Engineer: The target is an MPN domain-containing protein from Spiruromorpha, with this sequence: MGCGLYSLLNKSNTTVNFHFTGARTRDHTSYPIQYLRMDSPAFTLRGYAKMILHAYKYPHRPVVGFLIGETRNNELICTDAIPVLHESASLSVALEAALMCIDDCTKDGHALAGLYFCNQSLSDNSLDPYAVRVAEKIVSNYPNTFLVQIGNSLLATRSLEPAIQVYALDNKLWKIKRFTILNEETVLPVVSSAVQTKLYLEIMDFENHLDNPVNDHWNTALNEKLERSSCRNACD

The starting minibinder is: MKKLSKKESKRIMRDAIYIVYYLVKKVGNPEITLEFIKKYKKQIAELEGSEEILKFLDELEKMIKEGKSAEELKEFMDKYFN

In silico complex, binder last:
């Protein structure tokens, strides 16, 4: 089922591959790749939870979104996730528009940190070629870019283990990278509870926003609910 | 009856001008940009408290008809939201 705004954006770029020229483009040759990639990324509650909730809202559909982060003492901290698509990732115009909006709106030391995706099929653990291509364009501007795959089978097991695999570009190949979740012992139960109470129904992506502009793909209200859940007894 | 808050209105206007900015900068065809604005206005007009957004979208529509550049849209956006 298509929407008018979504179809309009798609028609405007039917023959063109994804192109990204960020407003904050930096010369990545001034950053030693080995130096920046030696630090394992860490994920905050927002950064981890929103990826998982996006995938749970759209089971058996491919999802894609962007990661926001900051670098602190040579450690990349993924501080937020911005959901973008829950249908075909081949819609490069919509994805490019969302990327430009996100890149221009991030400030104060925060920048694009990567891309996350989840494949449509439960058994498909491959790196989606389109997601890889988009991530490579982001790396050109942000050398600390990570590619995150949400594991559909890991979601199904309802576990106290993270449901993601993180990849970094090393010698022109995307290789699995170690990662951490900040306050993991608190974060994983919060996310599990959010899934159990169906909080994932509240997450909005950019595709939802194109269907109806009141849908907040920044998820300001959801962010507050997640923060409140991690505090647990803030209102006692 | 849903009524838009000031915060929601600012977010919607900011998101709208970023999409318009992208269309001007990367696509360039003003008919596509104007069609987007018209569809966005139709959706917004059904909401209570949308008067400010509709006036903002009218201004964007005017700028596109006048042939304003992507840089001019960026300047307008910075002035409006700062």
């Amino acid at each position: 089922m298509g929407c008018g705004l979504y179809s309009l954006l798609n028609k405007s770029n039917t023959t063109v591959n994804f192109h990204f020229t960020g407003a904050r483009t930096r010369d990545h040759t001034s950053y030693p790749i080995q130096y920046l990639r030696m630090d394992s990324p860490a994920f905050t509650l927002r950064g981890y939870a929103k990826m998982i909730l996006h995938a749970y809202k759209y089971p058996h559909r491919p999802v894609v979104g962007f990661l926001i982060g900051e670098t602190r003492n040579n450690e990349l901290i993924c501080t937020d996730a911005i959901p973008v698509l829950h249908e075909s990732a081949s819609l490069s115009v919509a994805l490019e528009a969302a990327l430009m909006c996100i890149d221009d709106c991030t400030k104060d030391g925060h920048a694009l940190a990567g891309l996350y995706f989840c494949n449509q099929s439960l058994s498909d653990n491959s790196l989606d070629p389109y997601a890889v291509r988009v991530a490579e364009k982001i790396v050109s501007n942000y050398p600390n870019t990570f590619l995150v795959q949400i594991g559909n089978s890991l979601l199904a097991t309802r576990s106290l283990e993270p449901a993601i695999q993180v990849y970094a570009l090393d010698n022109k190949l995307w290789k699995i990278k170690r990662f951490t979740i900040l306050n993991e012992e608190t974060v994983l139960p919060v996310v599990s509870s959010a899934v159990q109470t169906k909080l994932y129904l509240e997450i909005m992506d950019f595709e939802n926003h194109l269907d109806n502009p009141v849908n907040d793909h920044w998820n300001t209200a959801l962010n507050e609910k997640l923060e409140r859940s991690s505090c647990r007894n803030a209102c006692d | 009856m849903k009524k838009l808050s000031k915060k929601e209105s600012k977010r919607i206007m900011r998101d709208a001008i970023y999409i318009v900015y992208y269309l001007v900068k990367k696509v360039g065809n003003p008919e596509i940009t104007l069609e987007f604005i018209k569809k966005y206005k139709k959706q917004i007009a059904e909401l209570e408290g949308s008067e400010e957004i509709l006036k903002f979208l009218d201004e964007l529509e005017k700028m596109i008809k006048e042939g304003k550049s992507a840089e001019e849209l960026k300047e307008f956006m910075d002035k409006y939201f700062n």

Analyst: All structures and binding changes here are computational predictions, not experimental observations.

Engineer: Does the binder's R11P variant show enhanced affinity over the starting design?

Analyst: No, predicted affinity is greatly diminished. Binder R11 hydrogen-bonds to the backbone of target P213 and V214, rests against D216 and W218, and forms a salt bridge with D216. Proline only grazes D216. Losing those interactions probably explains the drop, and proline may also disturb the binder's first helix.

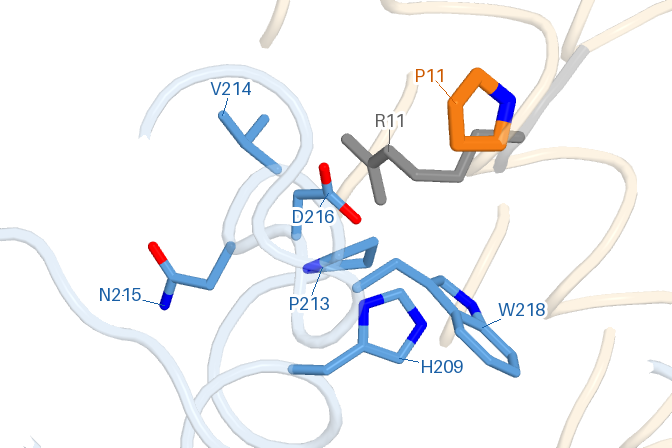
R11P, with the old side chain in gray, the new one in orange and target residues, including P213, V214, D216 and W218, in blue. In every panel, a dashed line is a polar contact in that particular model; only those that persist from model to model count as bonds in the text.

Engineer: What does D15T do to the binder's affinity for the target?

Analyst: Nothing meaningful; computed affinity holds steady. Binder D15 lies against target H209 and hydrogen-bonds to W218. With threonine, the binder sits in a different pose, and this position meets target V93 and A94, so the two side chains are not doing the same job. The starting design remains the running best.

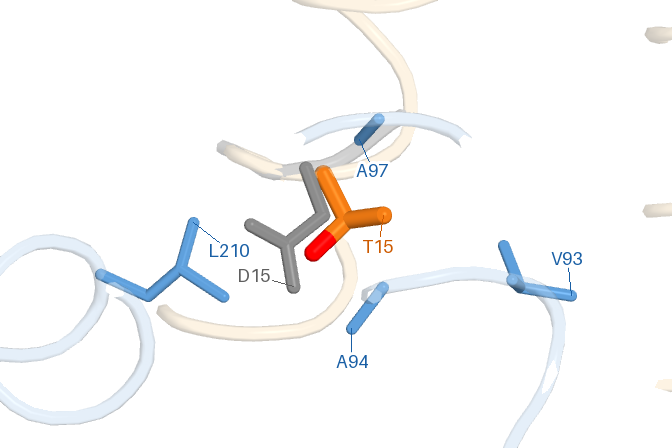
D15T, with the old binder overlaid on the new pose, near target V93, A94, A97 and L210.

Engineer: Would R11H/Y18H hurt the binder's grip on the target?

Analyst: Yes, it is expected to weaken binding. Binder H11 touches target W218 but loses arginine's backbone hydrogen bonds and salt bridge. Binder H18 keeps tyrosine's contacts with target C101 and D104, including the hydrogen bond to D104, but loses C105. Neither mutation can be blamed alone.

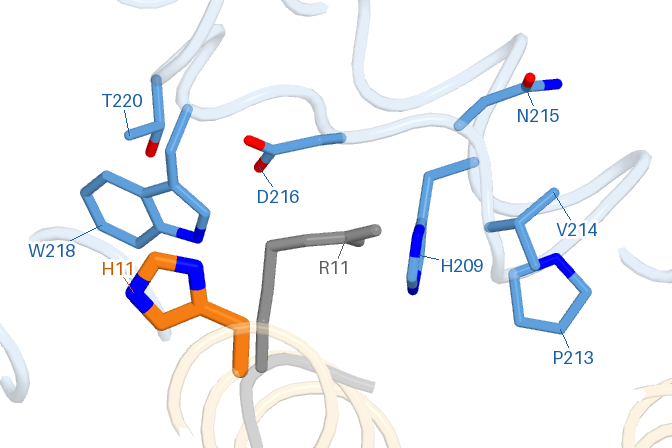
R11H near target P213, V214, D216 and W218.

Engineer: What does K39R do to binding?

Analyst: It sharply weakens predicted binding. In the binder's second helix, arginine keeps lysine's contact with target L5 and adds a hydrogen bond to the backbone of C3. Elsewhere, binder K74 loses its salt bridge to target D104. These small changes do not explain so large a drop.

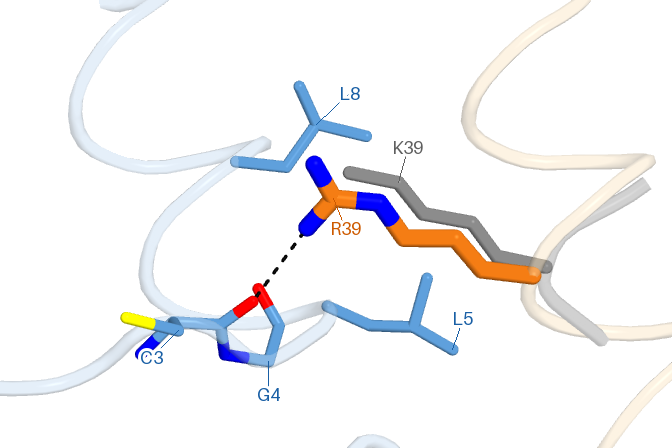
K39R near target C3, G4, L5 and L8.

Engineer: Does R11K leave the binder's affinity intact?

Analyst: No, modelled affinity drops steeply. Lysine keeps the salt bridge to target D216 and hydrogen-bonds to T220, but loses the backbone bonds to P213 and V214 and the packing against W218. Binder K74's salt bridge also goes. Charge alone seems insufficient here, perhaps because arginine's flat guanidinium group can pack while donating several hydrogen bonds.

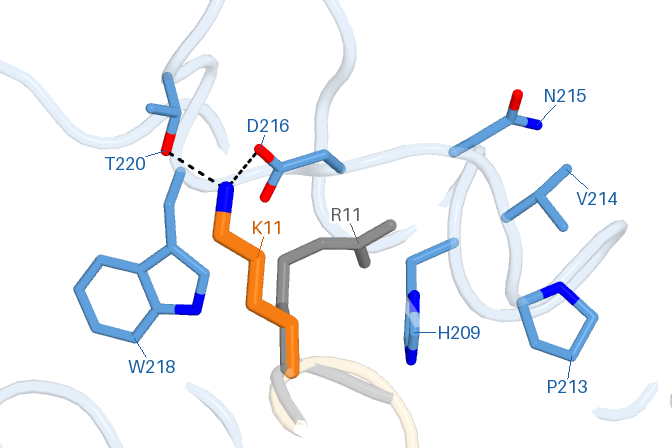
R11K near target P213, V214, D216, W218 and T220.

Engineer: Does the I12Y variant show enhanced affinity over the running best?

Analyst: No, predicted affinity is much diminished. Binder I12 nestles against target P213 and V214. The variant cannot be placed reliably, so its contacts are unknown, though tyrosine may be too bulky for that spot.

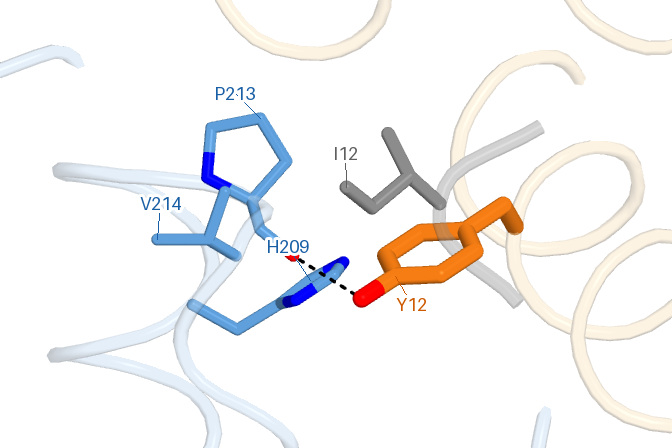
I12Y near target H209, P213 and V214.

Engineer: What does Y18W do to affinity?

Analyst: It lowers computed affinity. Binder Y18 lies against target C101, D104 and C105 and hydrogen-bonds to D104. Tryptophan reaches target M100 but gives up C105 and that bond. Binder R14 gains a salt bridge, while R11, D15 and K74 each lose a polar interaction, suggesting that the larger ring unsettles the wider interface.

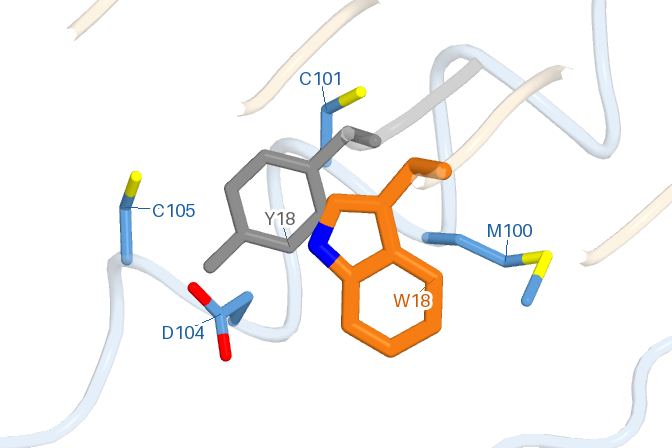
Y18W near target M100, C101, D104 and C105.

Engineer: Would E35Q hurt the binder's grip?

Analyst: No, binding is predicted to hold steady. Binder E35 leans on target L8, which glutamine only brushes, so that contact and the charge seem dispensable. Binder K74's salt bridge disappears here too, which argues against its loss alone causing the earlier drops. The starting design stays the running best.

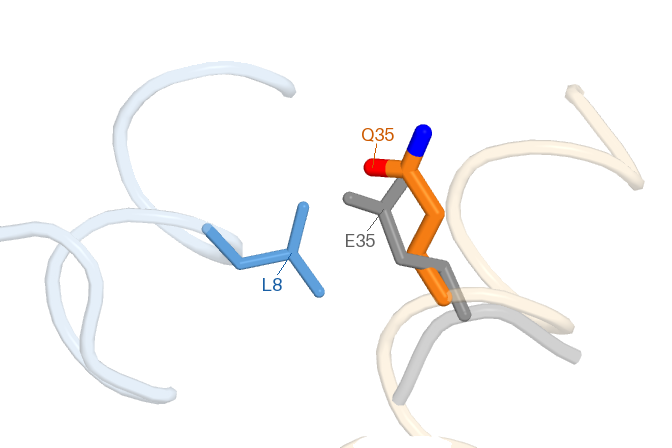
E35Q beside target L8.

Engineer: What does Y22T do to binding?

Analyst: It greatly weakens modelled binding. Binder Y22 spreads across target V93, E96, A97 and M100 and hydrogen-bonds to E96. Threonine reaches only V93. It is probably too short to cover this face of the target helix, and rearranged contacts elsewhere do not appear to compensate.

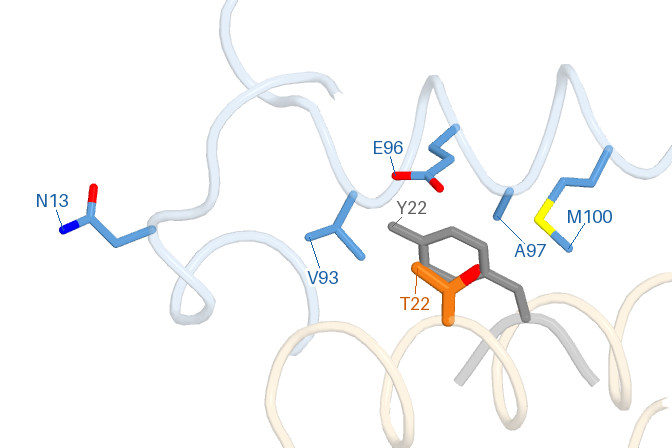
Y22T near target V93, E96, A97 and M100.

Engineer: Does Y40I leave affinity intact?

Analyst: Predicted affinity actually increases, making this the running best. Binder Y40 touches target L5 and P213 and hydrogen-bonds to H209. Isoleucine keeps only P213, and binder L47 eases away from target V214. The contacts do not explain the gain.

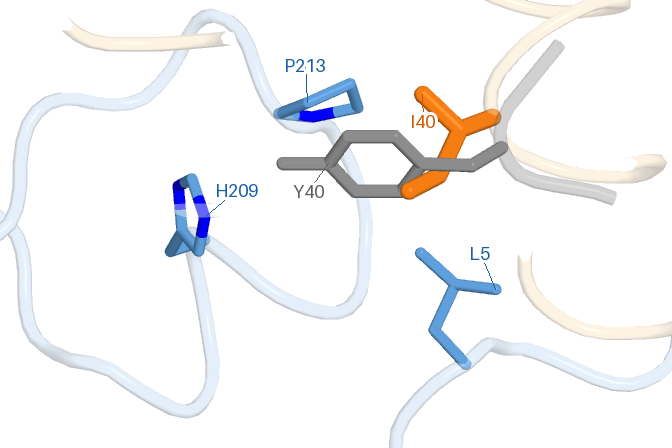
Y40I near target L5, H209 and P213.

Engineer: With Y40I carried forward, does L47M/K74R show enhanced affinity over the running best?

Analyst: No, computed affinity is comparable, and the pair is not kept. In a binder loop, M47 settles against target V214, which leucine only skims. In the binder's fourth helix, R74 preserves lysine's salt bridge to target D104. The added packing brings no evident benefit in this combination.

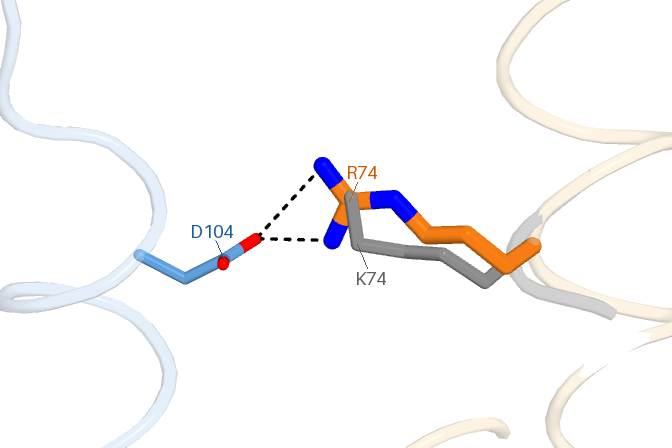
K74R beside target D104.

Engineer: What does F36L do to the binder's affinity?

Analyst: It lowers predicted affinity severely. Binder F36 rests on target L5, and the leucine variant has no trustworthy pose to compare. The aromatic ring may be needed to reach L5 or to support the binder's own helices, but that is conjecture.

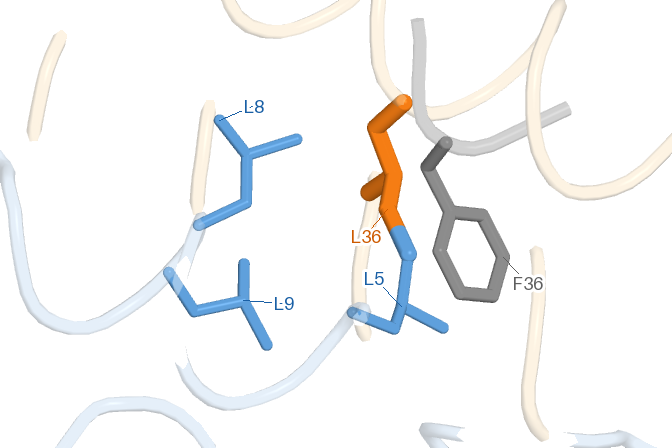
F36L near target L5, L8 and L9.

Engineer: Would I40W/K74R hurt the binder's grip?

Analyst: No, it is expected to improve it, and both mutations enter the running best. Where binder I40 touches only target P213, tryptophan also lies against H209 and hydrogen-bonds to the backbone of L210. Binder R74 has no stable target contact, whereas lysine pairs with target D104.

The pose shifts as well. Binder R14 now pairs with target D104, and binder D15 engages target C101 and H209, while binder R11 and I12 release target V214. Tryptophan's contacts are a plausible source of the gain, but this variant does not separate the two mutations.

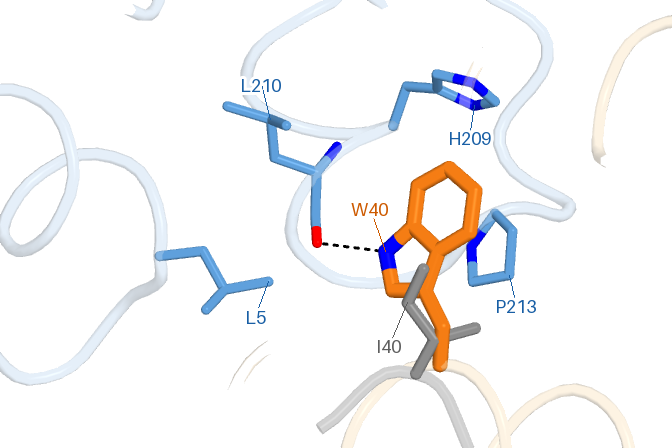
I40W near target L5, H209, L210 and P213.

Engineer: What does Y18L do to binding?

Analyst: It strengthens predicted binding and joins the running best. In this pose, binder Y18 contacts target M100, C101 and D104. Leucine keeps that packing without the hydrogen bond to D104. Binder R11 leaves target D216 and W218 to pair with D104. Binder I19 and Y21 gain contacts with target C101 and M100 respectively, while binder L23 loses target L9. A compact, nonaromatic side chain may let the helices fit together better than a ring does.

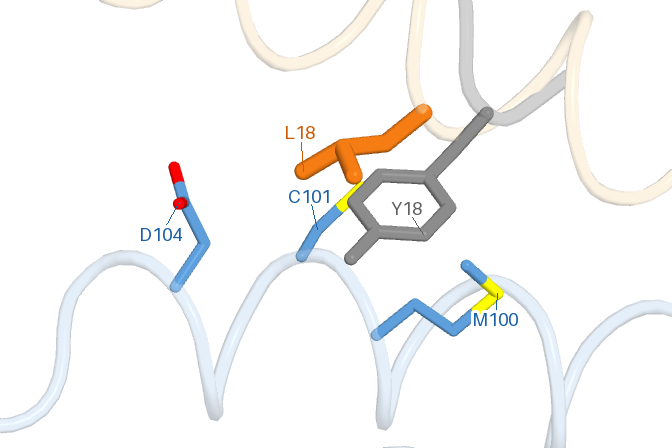
Y18L near target M100, C101 and D104.

Engineer: Does W40M leave affinity intact?

Analyst: No, modelled affinity drops, so tryptophan stays. Methionine retains target P213 but loses the packing against H209 and L210 and the backbone hydrogen bond. Binder R11 also swings from target D104 back to D216. This suggests that the indole's broad surface and NH donor help hold the pose. Size alone is an unlikely explanation, since isoleucine outperforms tyrosine at this position in the starting design.

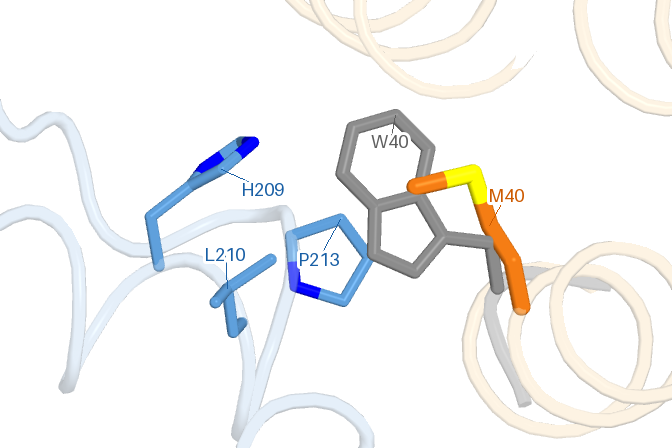
W40M near target H209, L210 and P213.

Engineer: Which design is best overall?

Analyst: The one carrying Y18L/Y40W/K74R relative to the start. It is predicted to bind far better, with a confidently modelled interface. Its sequence is: MKKLSKKESKRIMRDAILIVYYLVKKVGNPEITLEFIKKWKKQIAELEGSEEILKFLDELEKMIKEGKSAEELREFMDKYFN

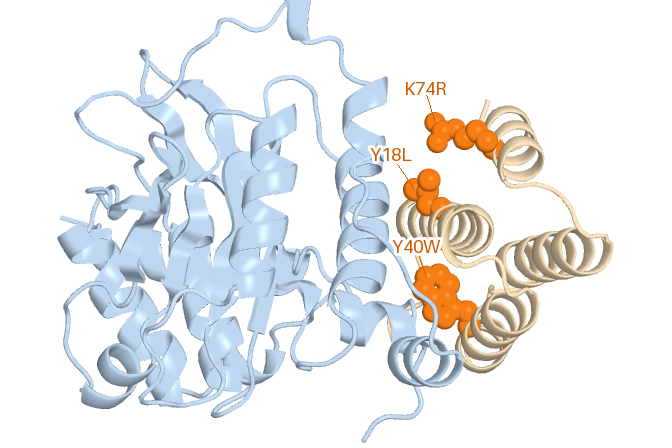
The whole final complex, with the target in pale blue, the binder in pale orange and the Y18L/Y40W/K74R side chains as orange spheres.

Engineer: What does this target want from a binder?

Analyst: The predictions favor covering two main patches. On the target helix from V93 to C105, they favor a compact hydrophobic leucine at binder position 18 and a tyrosine at 22 that packs broadly and hydrogen-bonds to target E96. Binder I19 and Y21 extend that packing, and the arginines at 11 and 14 pair with target D104.

Around target H209 to P213, they favor tryptophan at binder position 40, which combines packing with a backbone hydrogen bond. Binder I12, Q43 and I44 gather around target P213, binder D15 hydrogen-bonds to target H209, and binder K39 pairs with target D211.

They disfavor proline or lysine at binder position 11, tyrosine at 12, tryptophan at 18, threonine at 22 and methionine in place of W40. Even the mild-looking F36L and K39R carry large predicted costs. Most of those results precede the pose shift and may depend on it. Shape appears to matter alongside hydrogen bonding, since Y40I and Y18L each give up a hydrogen bond yet improve predicted binding.